User: The target is a thioesterase: MTIDISNPSDPSEWTVSTDITVNWGDMDALGHVNHSVFATWMETARMMYFTKVGMMEIYENSNIGPILARIEVDYKFPIVYPDVVKVRTSVSRIGNSSFDMAYQISSLAKEGEVAAVGKVVGVLVDYDTGKPIPIPDELRNSIIEFEGGNISD

The starting nanobody, numbered sequentially along its chain, is: EVQLLESGGGEVQPGGSLRLSCAASGFTFSDDYMSWYRQAPGKQREWVSTILDNGSKYYAESVKGRFTISRDNAKNTLYLQMSSLRAEDTAVYYCARAHTEKIGALRFFGGKVWGQGTLVTVKP

Backbone model:
């Protein structure tokens, strides 16, 4: 299976952006930020997205929420302390029960150079049954509206 | 009402220079990302450059090193300085505003608002 990672060059095409301070302790013994920390940065931006579109409210009220099926990261250069990373995300595809999120992570210490790009595949599940369910219309419409119609099926 | 008015287009020889301006009103200009796009005849509108509220600048590869985006927040004006112009730069140039909602370090981006465009023609 071929995975397409969209990476818009225009910063305004990303619907969520957040700055995250790189901590000394994020680095491992090899002298740069450990690769797993990038996934934590992606999670931070993803939770902000979910809150904005109403996904977390649905989860709290109905036990229906997201689960990750896949995470992909293409690392372009290592990040070192001190730095601030700018983490950008948007939904790039929305299916019946699944959705893709694209990510860009840039280094402010390197004048905004892109250090990594990523993709997440999420699935909406009913946590009472453990089974995928169709994305409710209200949530689907909230995401489509937030993305301004720039979503592929 | 948000208004964006481009000016500064015209005809120029290859290798020449032009400066485009975009006068903005109806929003807090200093809070938003501002962009230039262009559309050549028969082609889709393509991104040229974006400047962030903090002044960071981003460029399409086709214009990098030749075009410089800038903003004057006191005058609510966006600029594009174009140099080393080529025939492929012939297009209608559009100013665009990307609406943003900021909560601390977090930003959400809404849809874009567009100007009417200004024509740049690079003669053979």
């Amino acid at each position: 299976m071929t995975i397409d990672i969209s990476n818009p060059s225009d910063p305004s095409e990303w619907t969520v952006s957040t700055d995250i301070t790189v901590n000394w302790g994020d680095m491992d013994a090899l002298g740069h930020v450990n690769h797993s920390v990038f996934a934590t940065w992606m999670e931070t931006a993803r939770m902000m997205y979910f809150t904005k579109v109403g996904m977390m409210e649905i989860y709290e009220n109905s036990n229906i929420g997201p689960i990750l099926a896949r995470i992909e990261v293409d690392y372009k250069f290592p990040i070192v302390y001190p730095d601030v990373v700018k983490v950008r995300t948007s939904v790039s595809r929305i299916g019946n029960s699944s959705f893709d999120m694209a990510y860009q992570i840039s280094s402010l210490a390197k004048e905004g150079e892109v250090a990594a790009v990523g993709k997440v595949v999420g699935v909406l599940v009913d946590y009472d049954t453990g089974k995928p369910i169709p994305i409710p219309d209200e949530l689907r419409n909230s995401i489509i509206e937030f993305e301004g119609g720039n979503i592929s099926d | 009402e948000v208004q964006l008015l481009e000016s500064g287009g015209g005809e120029v020889q290859p290798g020449g220079s032009l400066r485009l301006s975009c006068a903005a009103s109806g929003f807090t200009f200093s809070d938003d990302y501002m962009s230039w796009y262009r559309q050549a005849p028969g082609k889709q509108r393509e991104w040229v450059s974006t400047i962030l509220d903090n002044g960071s600048k981003y460029y399409a590869e086709s214009v990098k090193g030749r075009f410089t985006i800038s903003r004057d927040n006191a005058k609510n004006t966006l600029y594009l300085q174009m140099s080393s112009l080529r025939a492929e730069d012939t297009a209608v140039y559009y100013c665009a505003r990307a609406h943003t909602e900021k909560i601390g370090a977090l930003r959400f981006f809404g849809g874009k608002v567009w100007g009417q465009g200004t024509l740049v023609t690079v003669k053979p």

Advisor: All structures and binding outcomes here are predicted, not measured.

User: What does E101R do in the binder's CDR3?

Advisor: Glu101 forms a salt bridge with the target's Lys52. With arginine, predicted affinity decreases sharply, and the mutant cannot be placed reliably on the target. Reversing the charge probably turns an attraction into a repulsion.

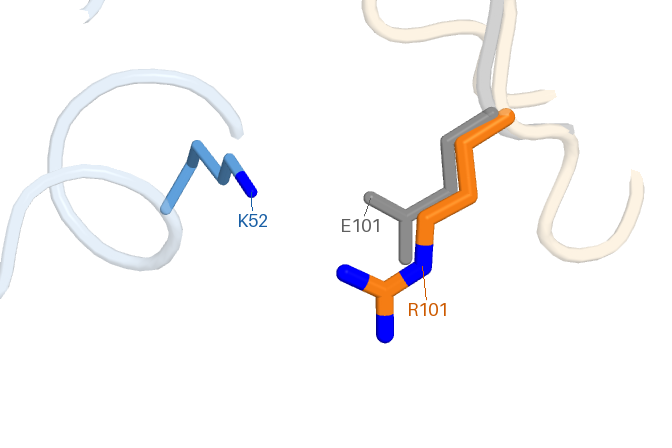
E101R beside target Lys52, with the old side chain gray, the new one orange and target residues blue. The close-ups each come from a single predicted structure, whose polar contacts are dashed; the text counts only contacts that most of the models share.

User: And R107S, in the same loop?

Advisor: Arg107 makes a backbone-to-backbone hydrogen bond with target Ser17. The calculation strongly disfavors serine and yields no dependable bound structure. Serine has the same backbone groups, so that contact does not explain the loss; the side chain may help hold the loop's shape.

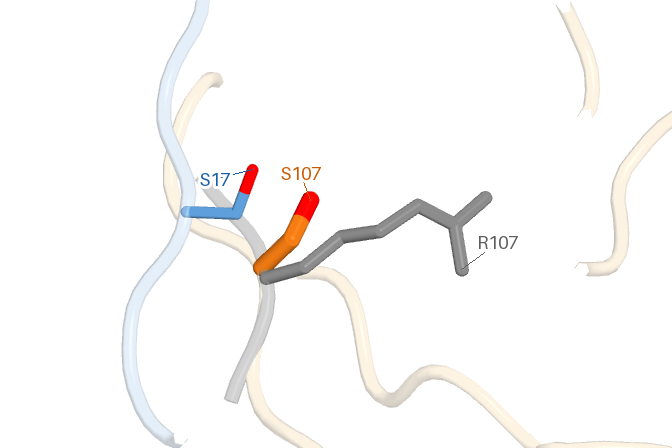
R107S with the target's Ser17.

User: How does Y58L fare in CDR2?

Advisor: Tyr58 rests against target Pro11. The mutation brings a large decrease in predicted affinity, and the binding mode becomes uncertain. Aromatic rings stack well on proline, and branched leucine is likely a poor substitute for that flat face.

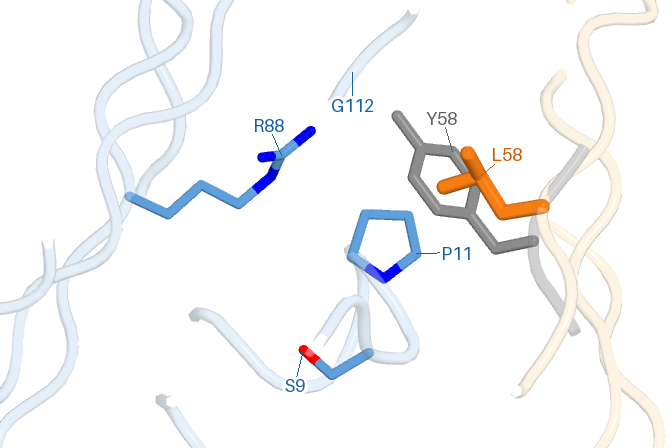
Y58L with target Ser9, Pro11, Arg88 and Gly112.

User: What about K112R in CDR3?

Advisor: Lys112 hydrogen-bonds to the target's Ser12 and forms a salt bridge with its Glu13. Arginine is heavily disfavored by the calculation, so the starting sequence remains the best design so far. No convincing complex emerges. Since the charge is retained, the size or geometry of the guanidinium group may be the problem.

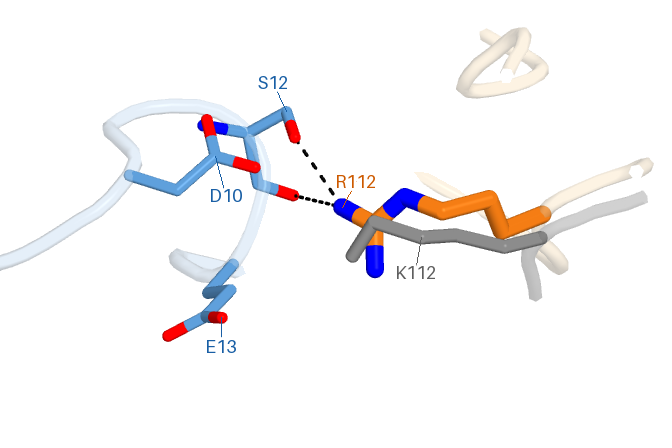
K112R with target Asp10, Ser12 and Glu13.

User: What happens with L106T, also in CDR3?

Advisor: Leu106 lies against target Met48. Predicted affinity increases greatly, and this mutant becomes the best design so far. Thr106 keeps the Met48 contact and adds a hydrogen bond to target Thr18, while the binder's Phe108 now reaches Met48 too. A small side chain with both a methyl and a hydroxyl seems to suit this partly polar spot, and may leave more room for the nearby ring.

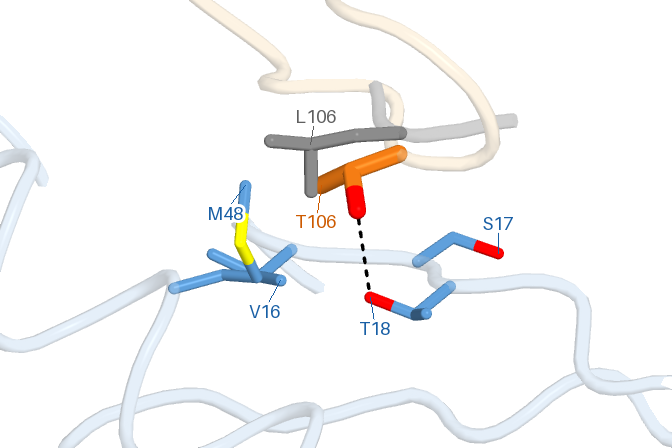
L106T with target Val16, Ser17, Thr18 and Met48.

User: With Thr106 carried forward, what does T50I do in CDR2?

Advisor: Thr50 hydrogen-bonds to target Asp10 and touches Pro11. Isoleucine causes a steep decrease in predicted affinity. It still meets Pro11, but the hydrogen bond is gone. The binder's Leu52 and Tyr58 also lose Pro11, and its Tyr33 loses Ser12. A bulkier, nonpolar group probably deprives the aspartate of a partner and disturbs the surrounding packing.

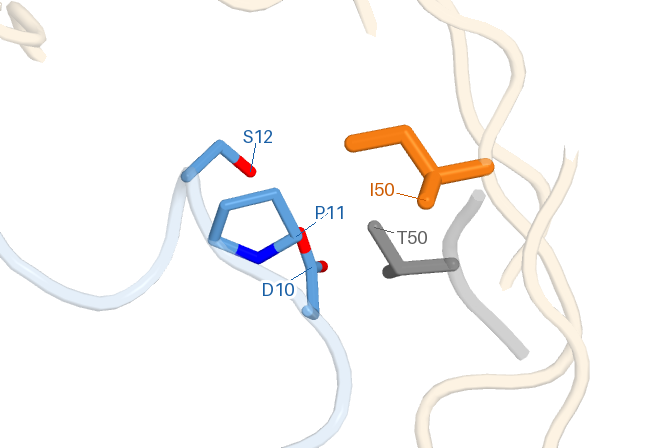
T50I with target Asp10, Pro11 and Ser12.

User: And R107V in CDR3?

Advisor: Arg107 pairs through its backbone with target Ser17. The calculation disfavors valine, although that bond survives. Elsewhere, binder Ser35 gains a hydrogen bond to target Asp10, and binder Leu52 leaves Pro11. These shifts give no clear cause, but the serine and valine results together suggest that arginine's side chain contributes something beyond the backbone pairing.

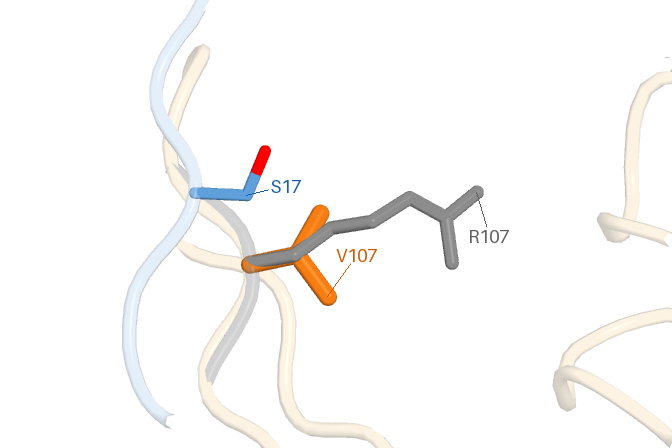
R107V with the target's Ser17.

User: What does F109P do, further along that loop?

Advisor: Phe109 contacts target Ser12 and Thr15, and its backbone hydrogen-bonds to that of Thr15. Predicted affinity decreases by a wide margin. Proline touches target Thr15 and Phe146, but the backbone bond disappears, as does the bond from binder Lys112 to Ser12. Proline lacks an amide hydrogen and restricts the chain, which likely spoils the pairing with the target's backbone.

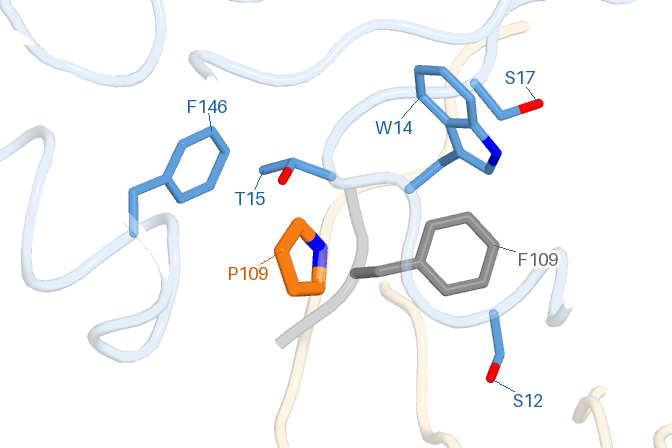
F109P with target Ser12, Trp14, Thr15, Ser17 and Phe146.

User: How about Y33W in CDR1?

Advisor: Tyr33 sits against target Pro11 and Ser12. This mutant is disfavored by the calculation. Tryptophan keeps both contacts, while binder Leu52 loses touch with Pro11. The larger ring may fit less comfortably, though the contacts leave the reason unclear.

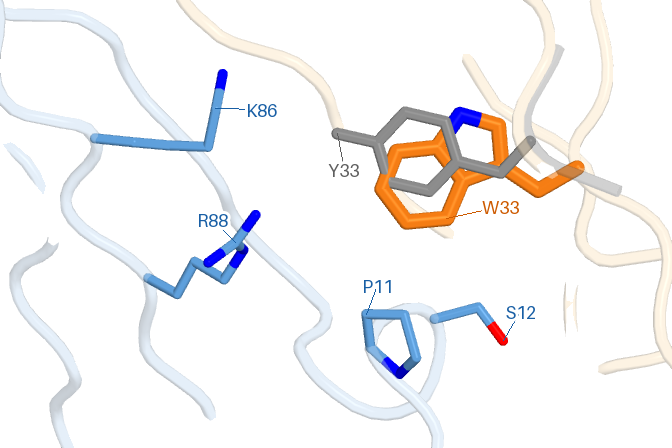
Y33W with target Pro11, Ser12, Lys86 and Arg88.

User: What is the effect of F109Y in CDR3?

Advisor: Phe109 lies over target Ser12 and Thr15, with its backbone bonded to Thr15. Tyrosine increases predicted affinity and joins Thr106 in the best design so far. It preserves those interactions and also touches target Glu13, while binder Leu52 comes away from Pro11. A hydroxyl is plausible on this polar surface, but the contacts alone do not establish why the mutant gains.

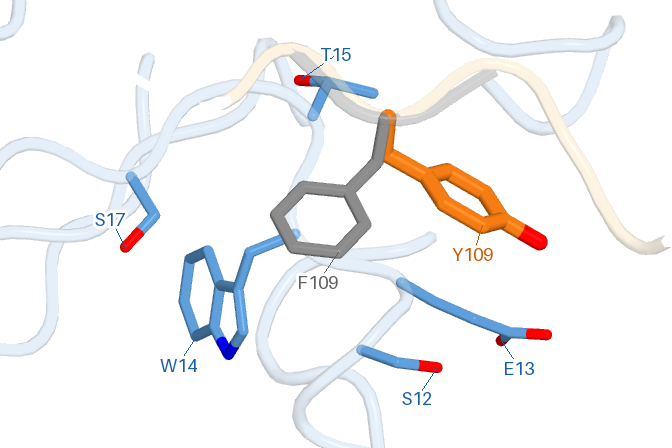
F109Y with target Ser12, Glu13, Trp14, Thr15 and Ser17.

User: On that design, what does E101Y do?

Advisor: Glu101 is the CDR3 salt-bridge partner of target Lys52. The calculation strongly disfavors tyrosine, which finds no lasting contact with the target. As both a neutral and a positive replacement fare badly, the negative charge is probably what matters here.

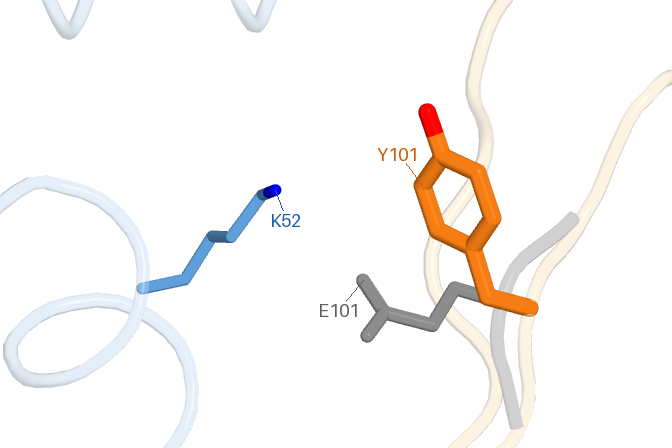
E101Y with the target's Lys52.

User: And N54D in CDR2?

Advisor: Asn54 only grazes target Leu108. Predicted affinity is essentially unchanged, so the mutation is not kept. Asp54 forms a salt bridge with target Lys86, and binder Tyr58 now touches target Gly112 and hydrogen-bonds to its backbone. The cost of stripping water from these polar groups may cancel what the new bonds offer.

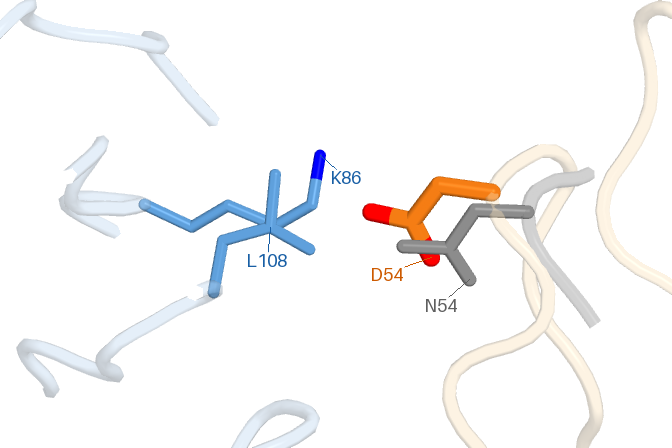
N54D with target Lys86 and Leu108.

User: How does T50L fare in the same CDR?

Advisor: Thr50 offers its hydroxyl to target Asp10. With leucine, predicted affinity decreases sharply. Leu50 touches Asp10 and Pro11 without a hydrogen bond, and the binder shifts on the target. Its Trp47 and Tyr58 lose Pro11 and its Tyr33 loses Ser12, while its Tyr37 settles against Glu13 and its Tyr109 against Pro11. As with isoleucine, the likely fault is a larger hydrocarbon where the aspartate needs a donor.

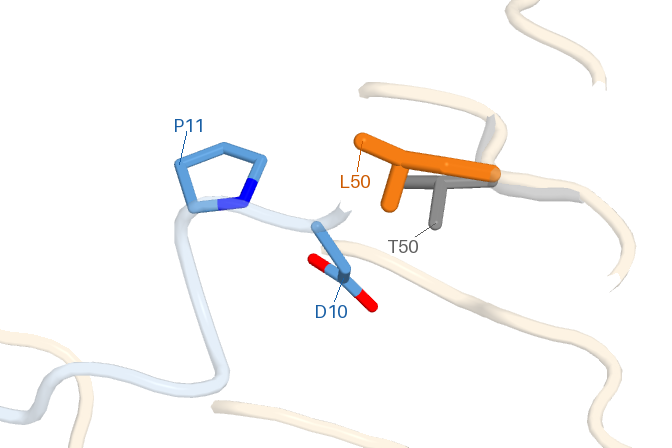
T50L with target Asp10 and Pro11, the old binder overlaid on the new pose.

User: What about Y109V in CDR3?

Advisor: Tyr109 contacts target Ser12, Glu13 and Thr15, and pairs with the Thr15 backbone. The calculation rates valine about the same, and tyrosine stays. Val109 keeps all of this except the Glu13 contact. Elsewhere in the binder, Trp47 trades its Pro11 contact for a hydrogen bond to Asp10, Leu52 regains Pro11, Ala105 no longer rests on Asp19, and Lys112 loses a salt bridge to Asp10. Neither the ring nor its reach to Glu13 seems essential. The backbone bond probably separates proline from the rest, while tyrosine's edge over phenylalanine remains unexplained.

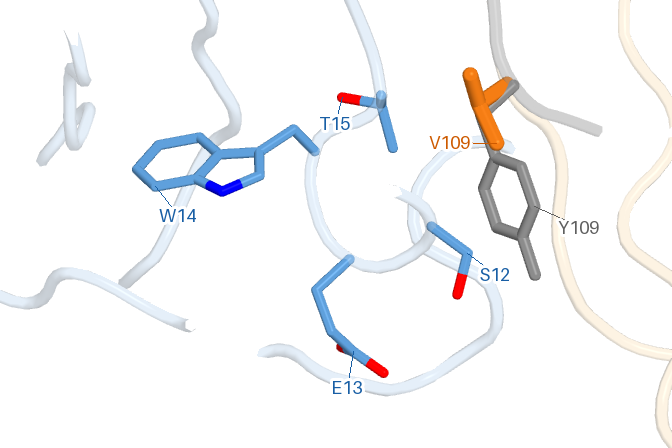
Y109V with target Ser12, Glu13, Trp14 and Thr15.

User: What happens with T106Y in that loop?

Advisor: Thr106 hydrogen-bonds to target Thr18 and nestles against it and Met48. Predicted affinity decreases. Tyrosine touches both and extends to target Thr44, but loses the hydrogen bond. Binder Ala105 also stops packing against Asp19, while binder Tyr58 gains a bond to the Gly112 backbone. Like leucine, tyrosine is larger than threonine and misses the Thr18 bond, suggesting that a hydroxyl close to the backbone counts for more than reach.

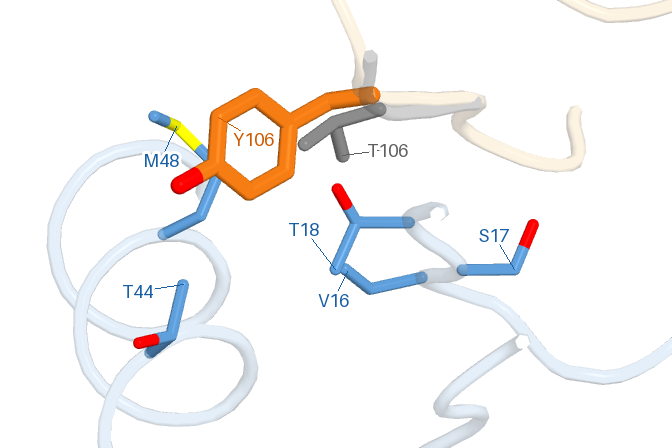
T106Y with target Val16, Ser17, Thr18, Thr44 and Met48.

User: And F108Q, also in CDR3?

Advisor: Phe108 sits among the target's Val16, Met48, Lys52 and Phe146. Glutamine is strongly disfavored by the calculation. Of those contacts it retains only Lys52. Binder Glu101 also loses its salt bridge and Tyr109 its Ser12 contact, while binder Trp47 swaps Pro11 for a bond to Asp10 and Leu52 returns to Pro11. A polar amide probably cannot fill this largely hydrophobic patch, leaving the loop poorly anchored.

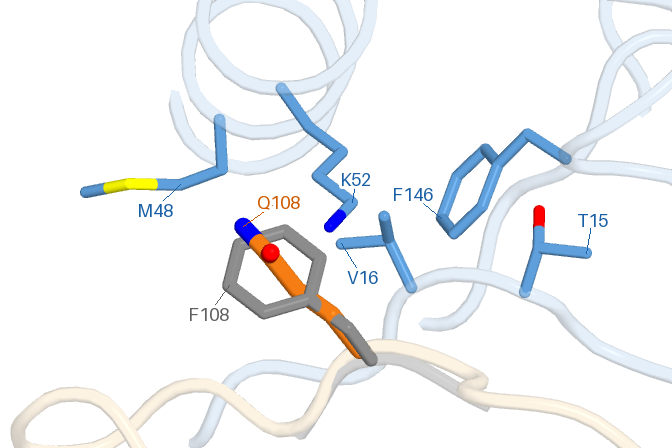
F108Q with target Thr15, Val16, Met48, Lys52 and Phe146.

User: Which design is best overall?

Advisor: The one carrying L106T and F109Y. Its predicted affinity is far higher than that of the start, and its interface is modelled with confidence. Its sequence is: EVQLLESGGGEVQPGGSLRLSCAASGFTFSDDYMSWYRQAPGKQREWVSTILDNGSKYYAESVKGRFTISRDNAKNTLYLQMSSLRAEDTAVYYCARAHTEKIGATRFYGGKVWGQGTLVTVKP

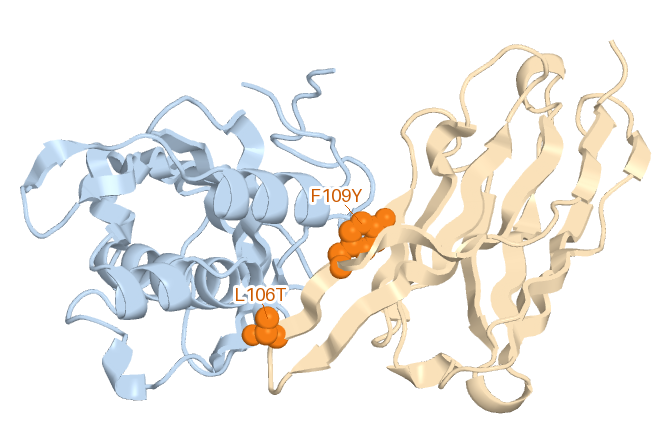
The whole final complex, with the target pale blue, the binder pale orange and the side chains changed by L106T and F109Y as orange spheres.

User: What does this target want from a binder?

Advisor: The predictions favor a CDR3 that runs along the target's backbone, with binder positions 105, 107 and 109 bonded to Asp19, Ser17 and Thr15. Within that loop, they favor a small hydroxyl-bearing residue at 106 for target Thr18, a hydrophobic ring at 108 for Val16, Met48 and Phe146, and an acid at 101 for Lys52. Arginine is preferred at 107, and tyrosine or valine serves at 109.

Around the target's Ser9 to Glu13 stretch, they favor a small hydrogen-bond donor at binder position 50 for Asp10, tyrosines at 58 and 33 against Pro11 and Ser12, and lysine at 112 for Asp10, Ser12 and Glu13. The binder's framework residues Tyr37 and Trp47 also contact this stretch, though no mutant tests them.

The calculation disfavors proline at 109, larger aliphatic residues at 50, bulk at 106, loss of the acid at 101 or the rings at 58 and 108, and even the conservative enlargements Y33W and K112R. An added salt bridge from position 54 brings no clear predicted gain.